Design review of a minibinder against butyrophilin subfamily 1 member A1-like

The starting design was a 63-residue minibinder with an N-terminal strand, two helices and a second strand near the C-terminus. It had no reliably predicted position on its target, the butyrophilin subfamily 1 member A1-like protein from Pseudocrenilabrinae. Every structure and effect on binding described here came from calculation rather than experiment.

Target sequence, possibly a single domain of the protein: MGDDVVLPCQLKLAVDANSETVNWIKPGADPDVVHLHKDGRLVFENQNPSYHFRTRVFVDELIKGNVSLKIFKVKLSDEGTYRCSIPWIPEEASIVLNVASASTPVIKVMSNDSSRVVLQCESVGWYPEPELLWLDGEGNLLSAGPTETLKGPDDLYTVSSRVTVEKRHSNNITCRVQQRNTNQSRETHIHVP

Starting binder sequence: MKFRVKVKSYKYGSPENTAILDFMYLLVKELGKDNPELKEELKKKFSEVAEKLPGPPEEEEVQ

This is the structural model for those sequences.
């Protein structure tokens, strides 16, 4: 979240889109207009309010038929399918935007006695829901309590887990939070003296 | 934050159909310049021709 994205749309017809009406819609939204370029400007009146002040076309590229849309400060609610078209020309493109979020986990020492240490790992701001793993210094999976997963008001997931480690068994512990479907992974390491 | 963008585009079927529509677009632009009524008639004819040409046979994914 907070990053910008470009939704690509290059018309195959040799169209100077600068002189045309360019329509970007998100089917299913109400209103479904994401960006309407007409007479050299953004037509604000019917734009979906969620996109106000967050969309631009590349004005210098319109003469080349490049009608790509830039969305600023992308939100989870921007995820979905978009279509770009010129109303009277039967060429259109369908663009699917998927949003994913990942964050570096934080490890805290919850207790530390002569033989054992309890660690807690927490990672905030994931989408979609991640999995959390604890690993020893050799990369072996450690047995831990259940992963607690919370979905925040922003629809981002927070995951946390506690592990108890015997000091005689391992000094290097890793918390890894990952999403196999998106190939995103974040790790934090801790050395227990 | 990471974004994954998948693009599906619909083609006009063939290079021949694209060339026809390119030519008609040029006519709309050049003959319709400074003549709004003619331009709208030409746009209507463009749409009528485009509907009669074979559409794209299938979706094409673009990375």
């Amino acid at each position: 979240m907070g990053d910008d994205v470009v939704l690509p749309c290059q018309l195959k017809l040799a169209v100077d889109a600068n002189s045309e009406t360019v329509n970007w819609i998100k089917p299913g939204a109400d209103p479904d207009v994401v960006h309407l370029h007409k007479d050299g400007r953004l037509v604000f009146e019917n734009q979906n309010p969620s996109y106000h002040f967050r969309t631009r076309v590349f004005v210098d590229e319109l003469i080349k038929g490049n009608v790509s849309l830039k969305i600023f400060k992308v939100k989870l609610s921007d995820e979905g399918t978009y279509r770009c078209s010129i109303p009277w020309i039967p060429e259109e493109a369908s663009i699917v935007l998927n949003v994913a979020s990942a964050s570096t986990p934080v490890i805290k020492v919850m207790s530390n006695d002569s033989s054992r240490v309890v660690l807690q790992c927490e990672s905030v701001g994931w989408y979609p829901e991640p999995e959390l793993l604890w690993l020893d210094g050799e990369g072996n999976l450690l047995s831990a309590g259940p992963t607690e997963t919370l979905k925040g008001p922003d629809d981002l997931y927070t995951v946390s887990s506690r592990v108890t480690v015997e000091k005689r068994h391992s000094n290097n512990i890793t918390c890894r939070v990952q999403q196999r479907n998106t190939n995103q992974s974040r790790e934090t390491h801790i050395h227990v003296p | 934050m990471k974004f994954r963008v998948k693009v599906k585009s619909y083609k006009y079927g063939s290079p021949e159909n694209t060339a026809i529509l390119d030519f008609m677009y040029l006519l709309v632009k050049e003959l319709g310049k400074d003549n709004p009524e003619l331009k709208e008639e030409l746009k209507k004819k463009f749409s009528e021709v485009a509907e009669k040409l074979p559409g794209p046979p299938e979706e094409e994914e673009v990375q």

Each mutant was made from the best design so far, called the incumbent, and compared with it.

Mutant 1. K43F was predicted to weaken binding. The edit put an aromatic ring in place of a flexible, charged side chain in the binder's second helix. Neither design could be placed on the target with confidence, so no contacts explained the result. The starting design remained the incumbent.

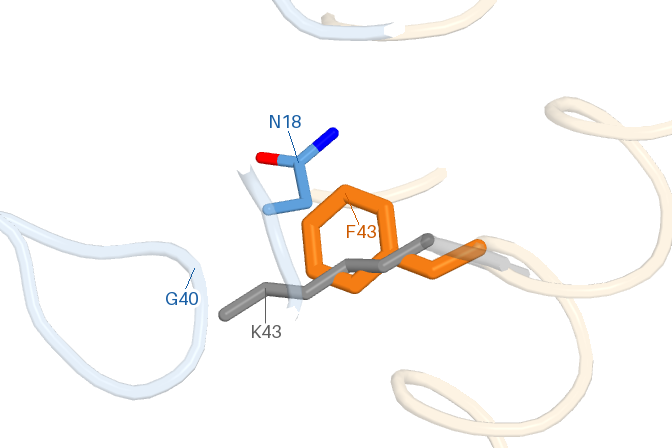
K43F near target Asn18 and Gly40, with the old binder laid onto the new pose, the old side chain in gray, the new one in orange and target residues in blue. Here and below, any dashes link polar atoms that lie close in one sampled model; only those that persist from model to model count as bonds in the text.

Mutant 2. P54Q was predicted to improve binding and became the incumbent. The binder now had a defined pose, in which Gln54, in the loop after the second helix, formed a hydrogen bond to the backbone of target Pro90. Glutamine offers a hydrogen-bond donor that proline lacks and leaves the backbone freer, and either property may have helped the loop settle against the target.

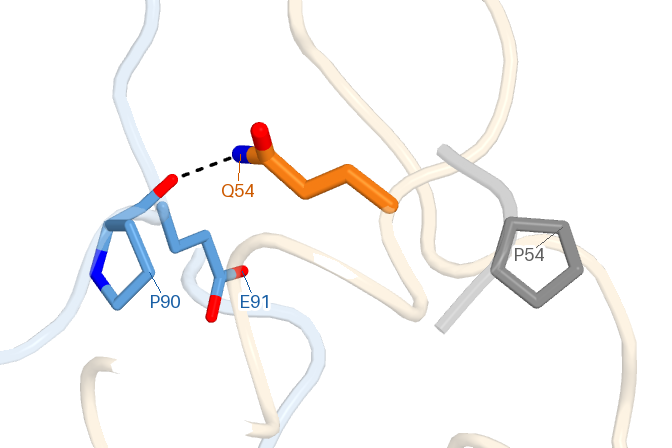
P54Q beside target Pro90 and Glu91, with the old binder laid onto the new pose.

Mutant 3. K8P was disfavored by the calculation and was dropped. Lys8, in the binder's first strand, had shared a backbone hydrogen bond with target Ser94, whereas the mutant had no dependable pose. Proline has no amide hydrogen and fits poorly within a strand, so it probably disrupted the pairing between the two chains.

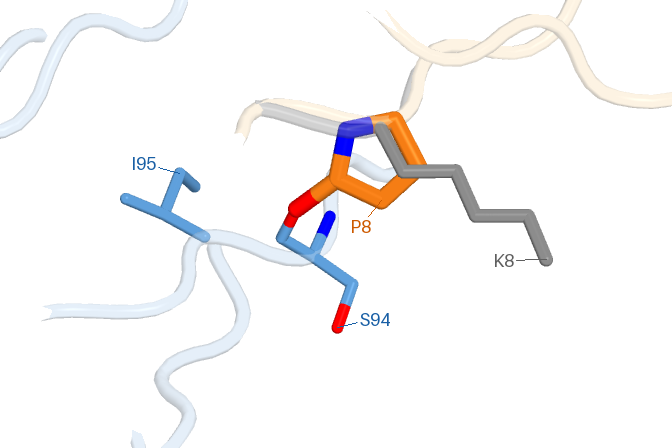
K8P beside target Ser94 and Ile95.

Mutant 4. With L21R, predicted binding was weaker, and the incumbent stood. Leu21, in the binder's first helix, had rested against target Leu13, but after the edit the binder's placement became uncertain. A long, charged arginine was likely a poor substitute in a contact between two nonpolar side chains.

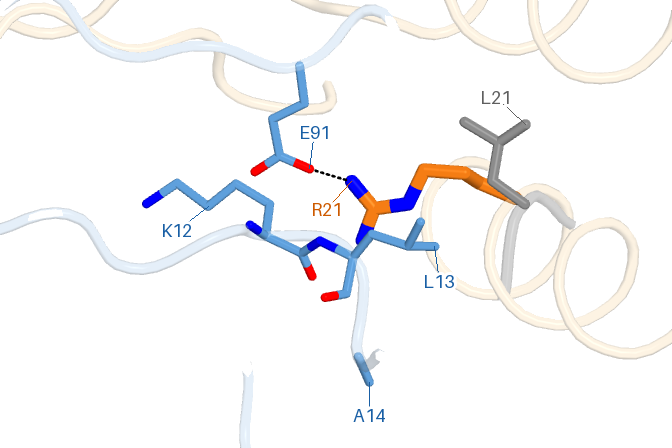
L21R with target Lys12, Leu13, Ala14 and Glu91.

Mutant 5. F3A+K8R was predicted to diminish binding, and neither edit was kept. In the first strand, binder Phe3 had lain against target Asp3, Val5, Val74, Leu97 and Val99, a largely hydrophobic patch of which alanine reached only Val5. Binder Arg8 preserved the backbone bond to target Ser94. Elsewhere, binder Val5 gained contact with target Ile95, and binder Lys11 no longer sat close to the like charge of target Lys12. Uncovering the hydrophobic patch seemed the likeliest cost, although the edits were not tested separately.

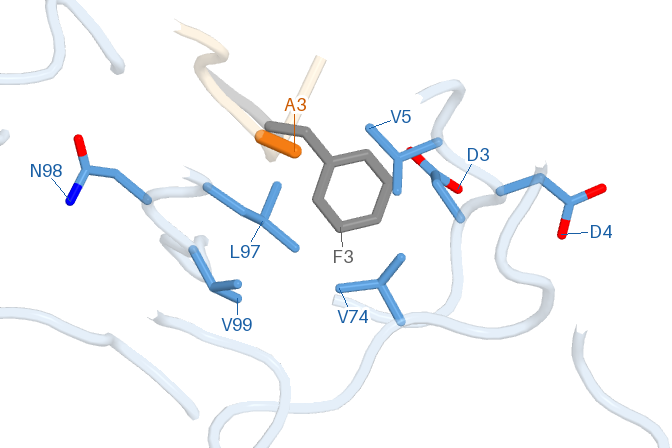
F3A among target Asp3, Val5, Val74, Leu97 and Val99.

Mutant 6. Y12W+K43W was predicted to impair binding severely and was set aside. Binder Tyr12, in the loop after the first strand, had contacted target Leu13 and Glu91, while binder Lys43 had lain against target Trp88. The mutant could not be positioned reliably. A bulky indole may have been hard to accommodate at either site, but the loss could not be assigned to one of them.

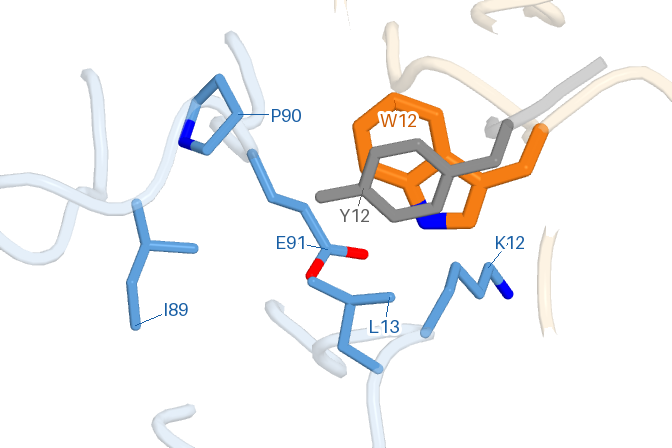
Y12W with target Lys12, Leu13, Ile89, Pro90 and Glu91.

Mutant 7. The calculation disfavored D22E+S47D, leaving the incumbent unchanged. Asp22 in the binder's first helix had hydrogen-bonded to the backbone of target Ala14, and Ser47 in its second helix to the backbone of target Trp88. No trustworthy pose remained after the edits. Such bonds depend on reach and direction, so glutamate may have been too long, or aspartate unable to replace serine's hydroxyl as a donor.

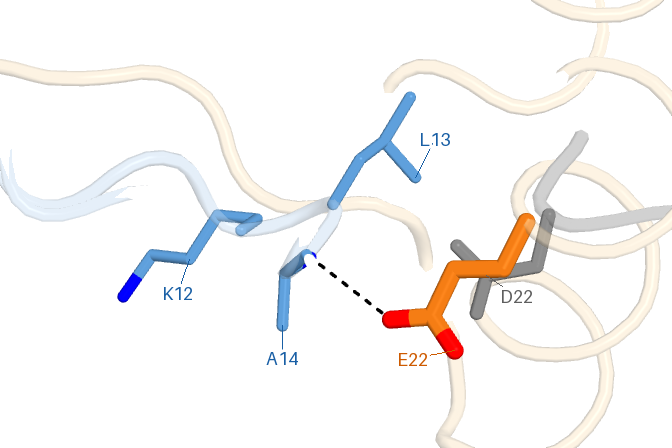
D22E beside target Lys12, Leu13 and Ala14.

Mutant 8. V5S was predicted to weaken binding and was not carried forward. Binder Val5, in the first strand, had made a nonpolar contact with target Pro8, and with serine there the pose was unresolved. Serine is smaller, more polar and less inclined to form a strand, any of which could have loosened this part of the interface.

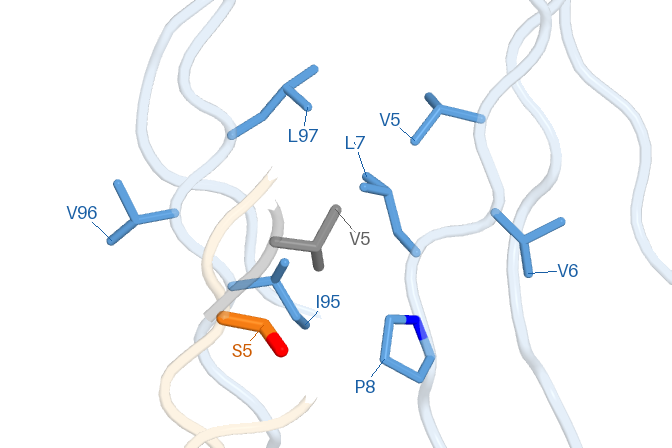
V5S with target Val5, Pro8, Ile95 and Leu97.

Mutant 9. For R4N+V5Q, predicted binding was weaker, and both edits were discarded. Binder Arg4 had paired through its backbone with target Asn98, next to the contact between binder Val5 and target Pro8. The mutant had no well-defined placement. The result was consistent with a preference for a nonpolar residue at binder position 5, though asparagine, a poor strand former, may also have contributed.

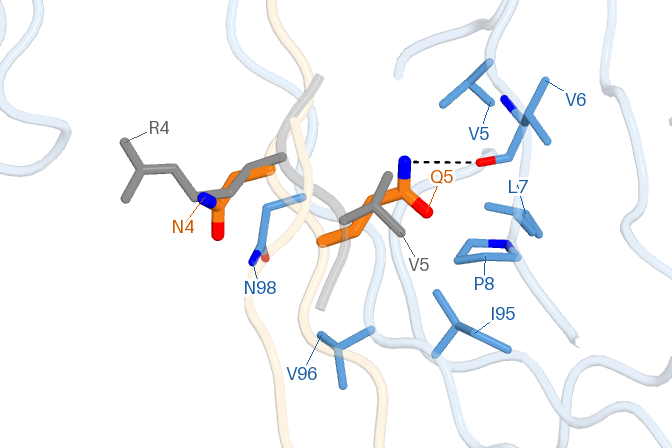
R4N+V5Q with target Val5, Pro8, Ile95 and Asn98.

Mutant 10. V5L+E60R was predicted to strengthen binding, and both edits joined P54Q in the incumbent. Where the binder's valine had met target Pro8, Leu5 lay against target Val5, Ile95 and Leu97. In the binder's second strand, Glu60 had made no consistent contact, and Arg60 only grazed target Pro8. Leucine's longer reach into the hydrophobic patch was a plausible explanation, but an effect of the charge reversal could not be excluded.

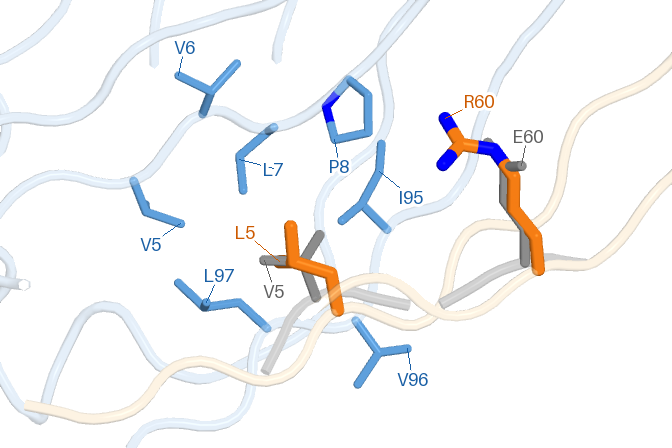
V5L+E60R with target Val5, Pro8, Ile95 and Leu97.

Mutant 11. E51K was predicted to boost binding and was added to the incumbent. Glu51, in the binder's second helix, had only brushed target Pro90, whereas lysine made fuller contact with it. Lysine's run of methylene groups can lie along a proline ring, which may account for the gain. The positive charge might also have suited a target loop carrying Glu91 and Glu92, although no salt bridge to either appeared.

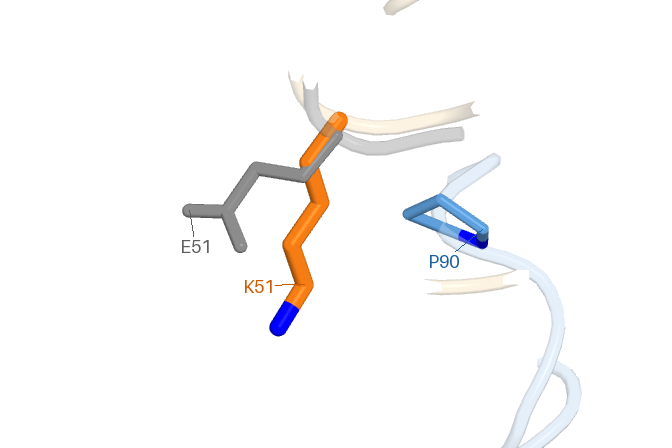
E51K beside target Pro90.

Mutant 12. With Q54Y, predicted binding was much weaker, so glutamine stayed. The tyrosine lay against target Pro90 and Glu91 but gave up the hydrogen bond to the Pro90 backbone. Farther away, binder Tyr10 lost its backbone bond to target Glu92, and binder Val7 and Lys11 lost contact with target Pro8 and Lys12, respectively. These losses suggested that making room for the ring shifted the binder enough to loosen one end of its first strand.

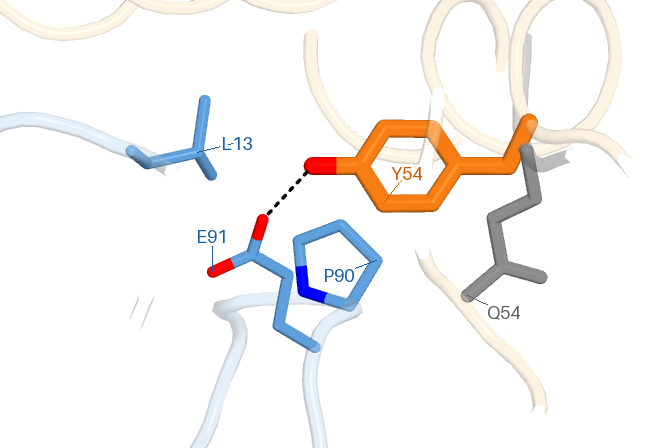
Q54Y with target Leu13, Pro90 and Glu91.

Mutant 13. L5V+V7I was strongly disfavored by the calculation and was dropped. Back at binder position 5, valine merely skimmed the target surface, including Val5, Ile95 and Leu97, where leucine had been well seated. Binder Ile7 touched target Pro8 and Ile95 just as Val7 had. Since Arg60 was still present, the result supported a role for leucine in the earlier gain, though isoleucine's extra bulk may have carried its own cost.

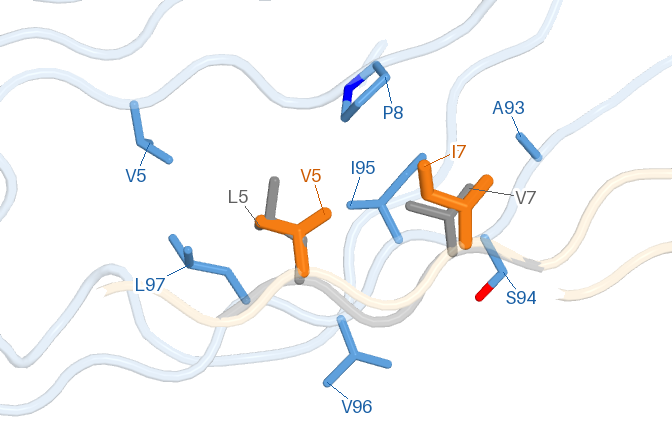
L5V+V7I with target Val5, Pro8, Ile95 and Leu97.

Mutant 14. A50Y was predicted to diminish binding sharply, and the incumbent was retained. Ala50, in the binder's second helix, had sat against target Pro90, and tyrosine extended that contact to Glu91. However, the hydrogen bonds from binder Tyr10 to target Glu92 and from binder Gln54 to target Pro90 both disappeared. As with Q54Y, a large ring beside this target loop seemed to gain surface contact at the expense of bonds to its backbone.

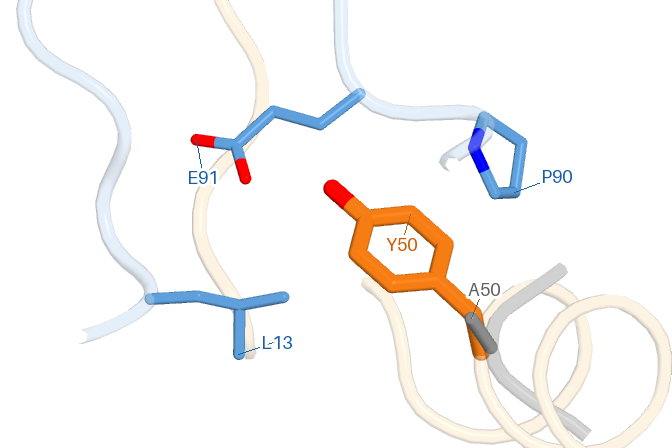
A50Y with target Leu13, Pro90 and Glu91.

Mutant 15. F3L+K6L gave far weaker predicted binding and was not kept. Binder Phe3 had covered target Asp3, Asp4, Val5, Val74, Leu97 and Val99, and binder Lys6 had paired through its backbone with target Val96. The mutant's position was uncertain. Leucine can make the same backbone bonds as lysine, which pointed toward the missing phenyl ring as the cause, but Phe3 was again not changed alone.

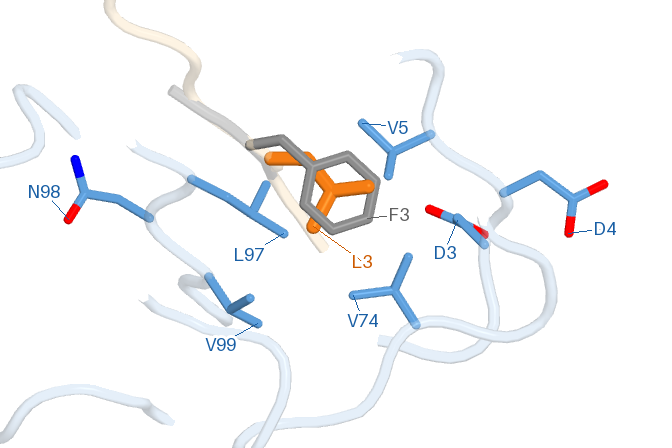
F3L among target Asp3, Asp4, Val5, Val74, Leu97 and Val99.

Mutant 16. K2N+K43Y was predicted to impair binding greatly, and the incumbent stood. In the first strand, binder Asn2 kept lysine's backbone bond to target Ala100 and its contact with target Gln184. Binder Tyr43 stayed against target Trp88 and added a hydrogen bond to target Glu20. Yet Trp88 changed partners, leaving binder Tyr25, Val28 and Phe46 for Glu40 and Lys44. Exchanging hydrophobic neighbors for charged ones probably outweighed the new bond, although a contribution from K2N remained possible.

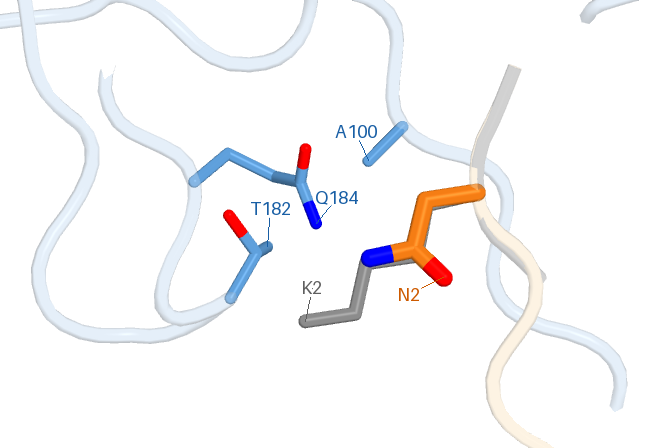
K2N with target Ala100, Thr182 and Gln184.

Mutant 17. K11G+G13E was favored by the calculation and became the incumbent. Both edits lay in the loop after the binder's first strand. Lys11 had rested against target Lys12, which glycine scarcely reached, and binder position 13 had no persistent target contact before or after. Removing a positive charge and adding a negative one may have eased repulsion from Lys12, but no new contact explained the gain, and neither edit was isolated.

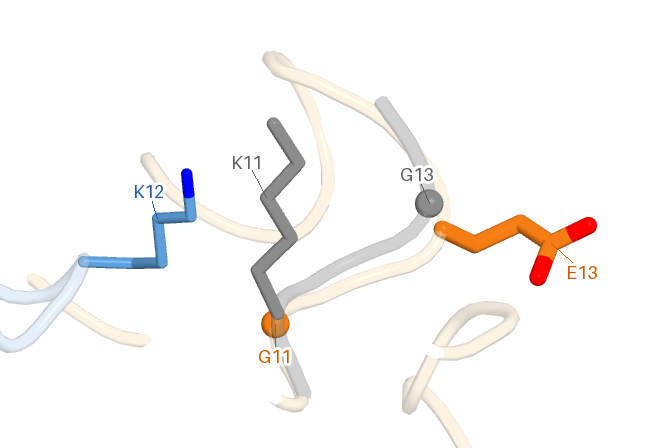
K11G+G13E near target Lys12.

The best design overall was mutant 17, which carried V5L+K11G+G13E+E51K+P54Q+E60R. Its predicted binding was far stronger than that of the starting design, and its interface was modelled with confidence.

Final binder sequence: MKFRLKVKSYGYESPENTAILDFMYLLVKELGKDNPELKEELKKKFSEVAKKLQGPPEEREVQ

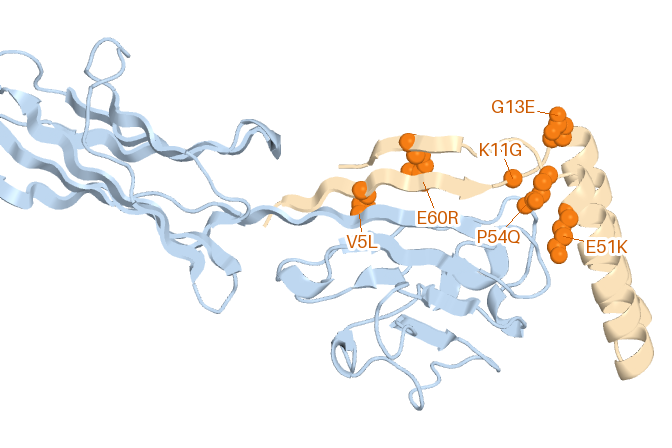
The whole final complex, with the target in pale blue, the binder in pale orange and side chains that differ from the start as orange spheres.

Taken together, the predictions favored a binder whose first strand paired with the target, joining the backbones of binder positions 2, 4, 6, 8 and 10 to target Ala100, Asn98, Val96, Ser94 and Glu92. Between those bonds, the preferred side chains were nonpolar: Phe3 over the patch around target Val74 and Val99, Leu5 against target Val5, Ile95 and Leu97, and Val7 against target Pro8 and Ile95. Proline at binder position 8 was disfavored, as were mutants with a smaller residue at 3 or a polar one at 5.

On the helices, the favored arrangement placed binder Leu21 against target Leu13 and surrounded target Trp88 with binder Tyr25, Val28, Lys43 and Phe46, while the short polar side chains of binder Asp22 and Ser47 bonded to the target backbone. Around target Pro90, the calculation preferred a small alanine at binder position 50, lysine at 51 and a hydrogen-bonding glutamine at 54. It also appeared to prefer a less positive binder loop near target Lys12, which formed a salt bridge with binder Glu58. The predictions argued against arginine at binder position 21 and against new aromatic rings at 43, 50 or 54, since every mutant carrying one was disfavored, even when the ring made additional contacts.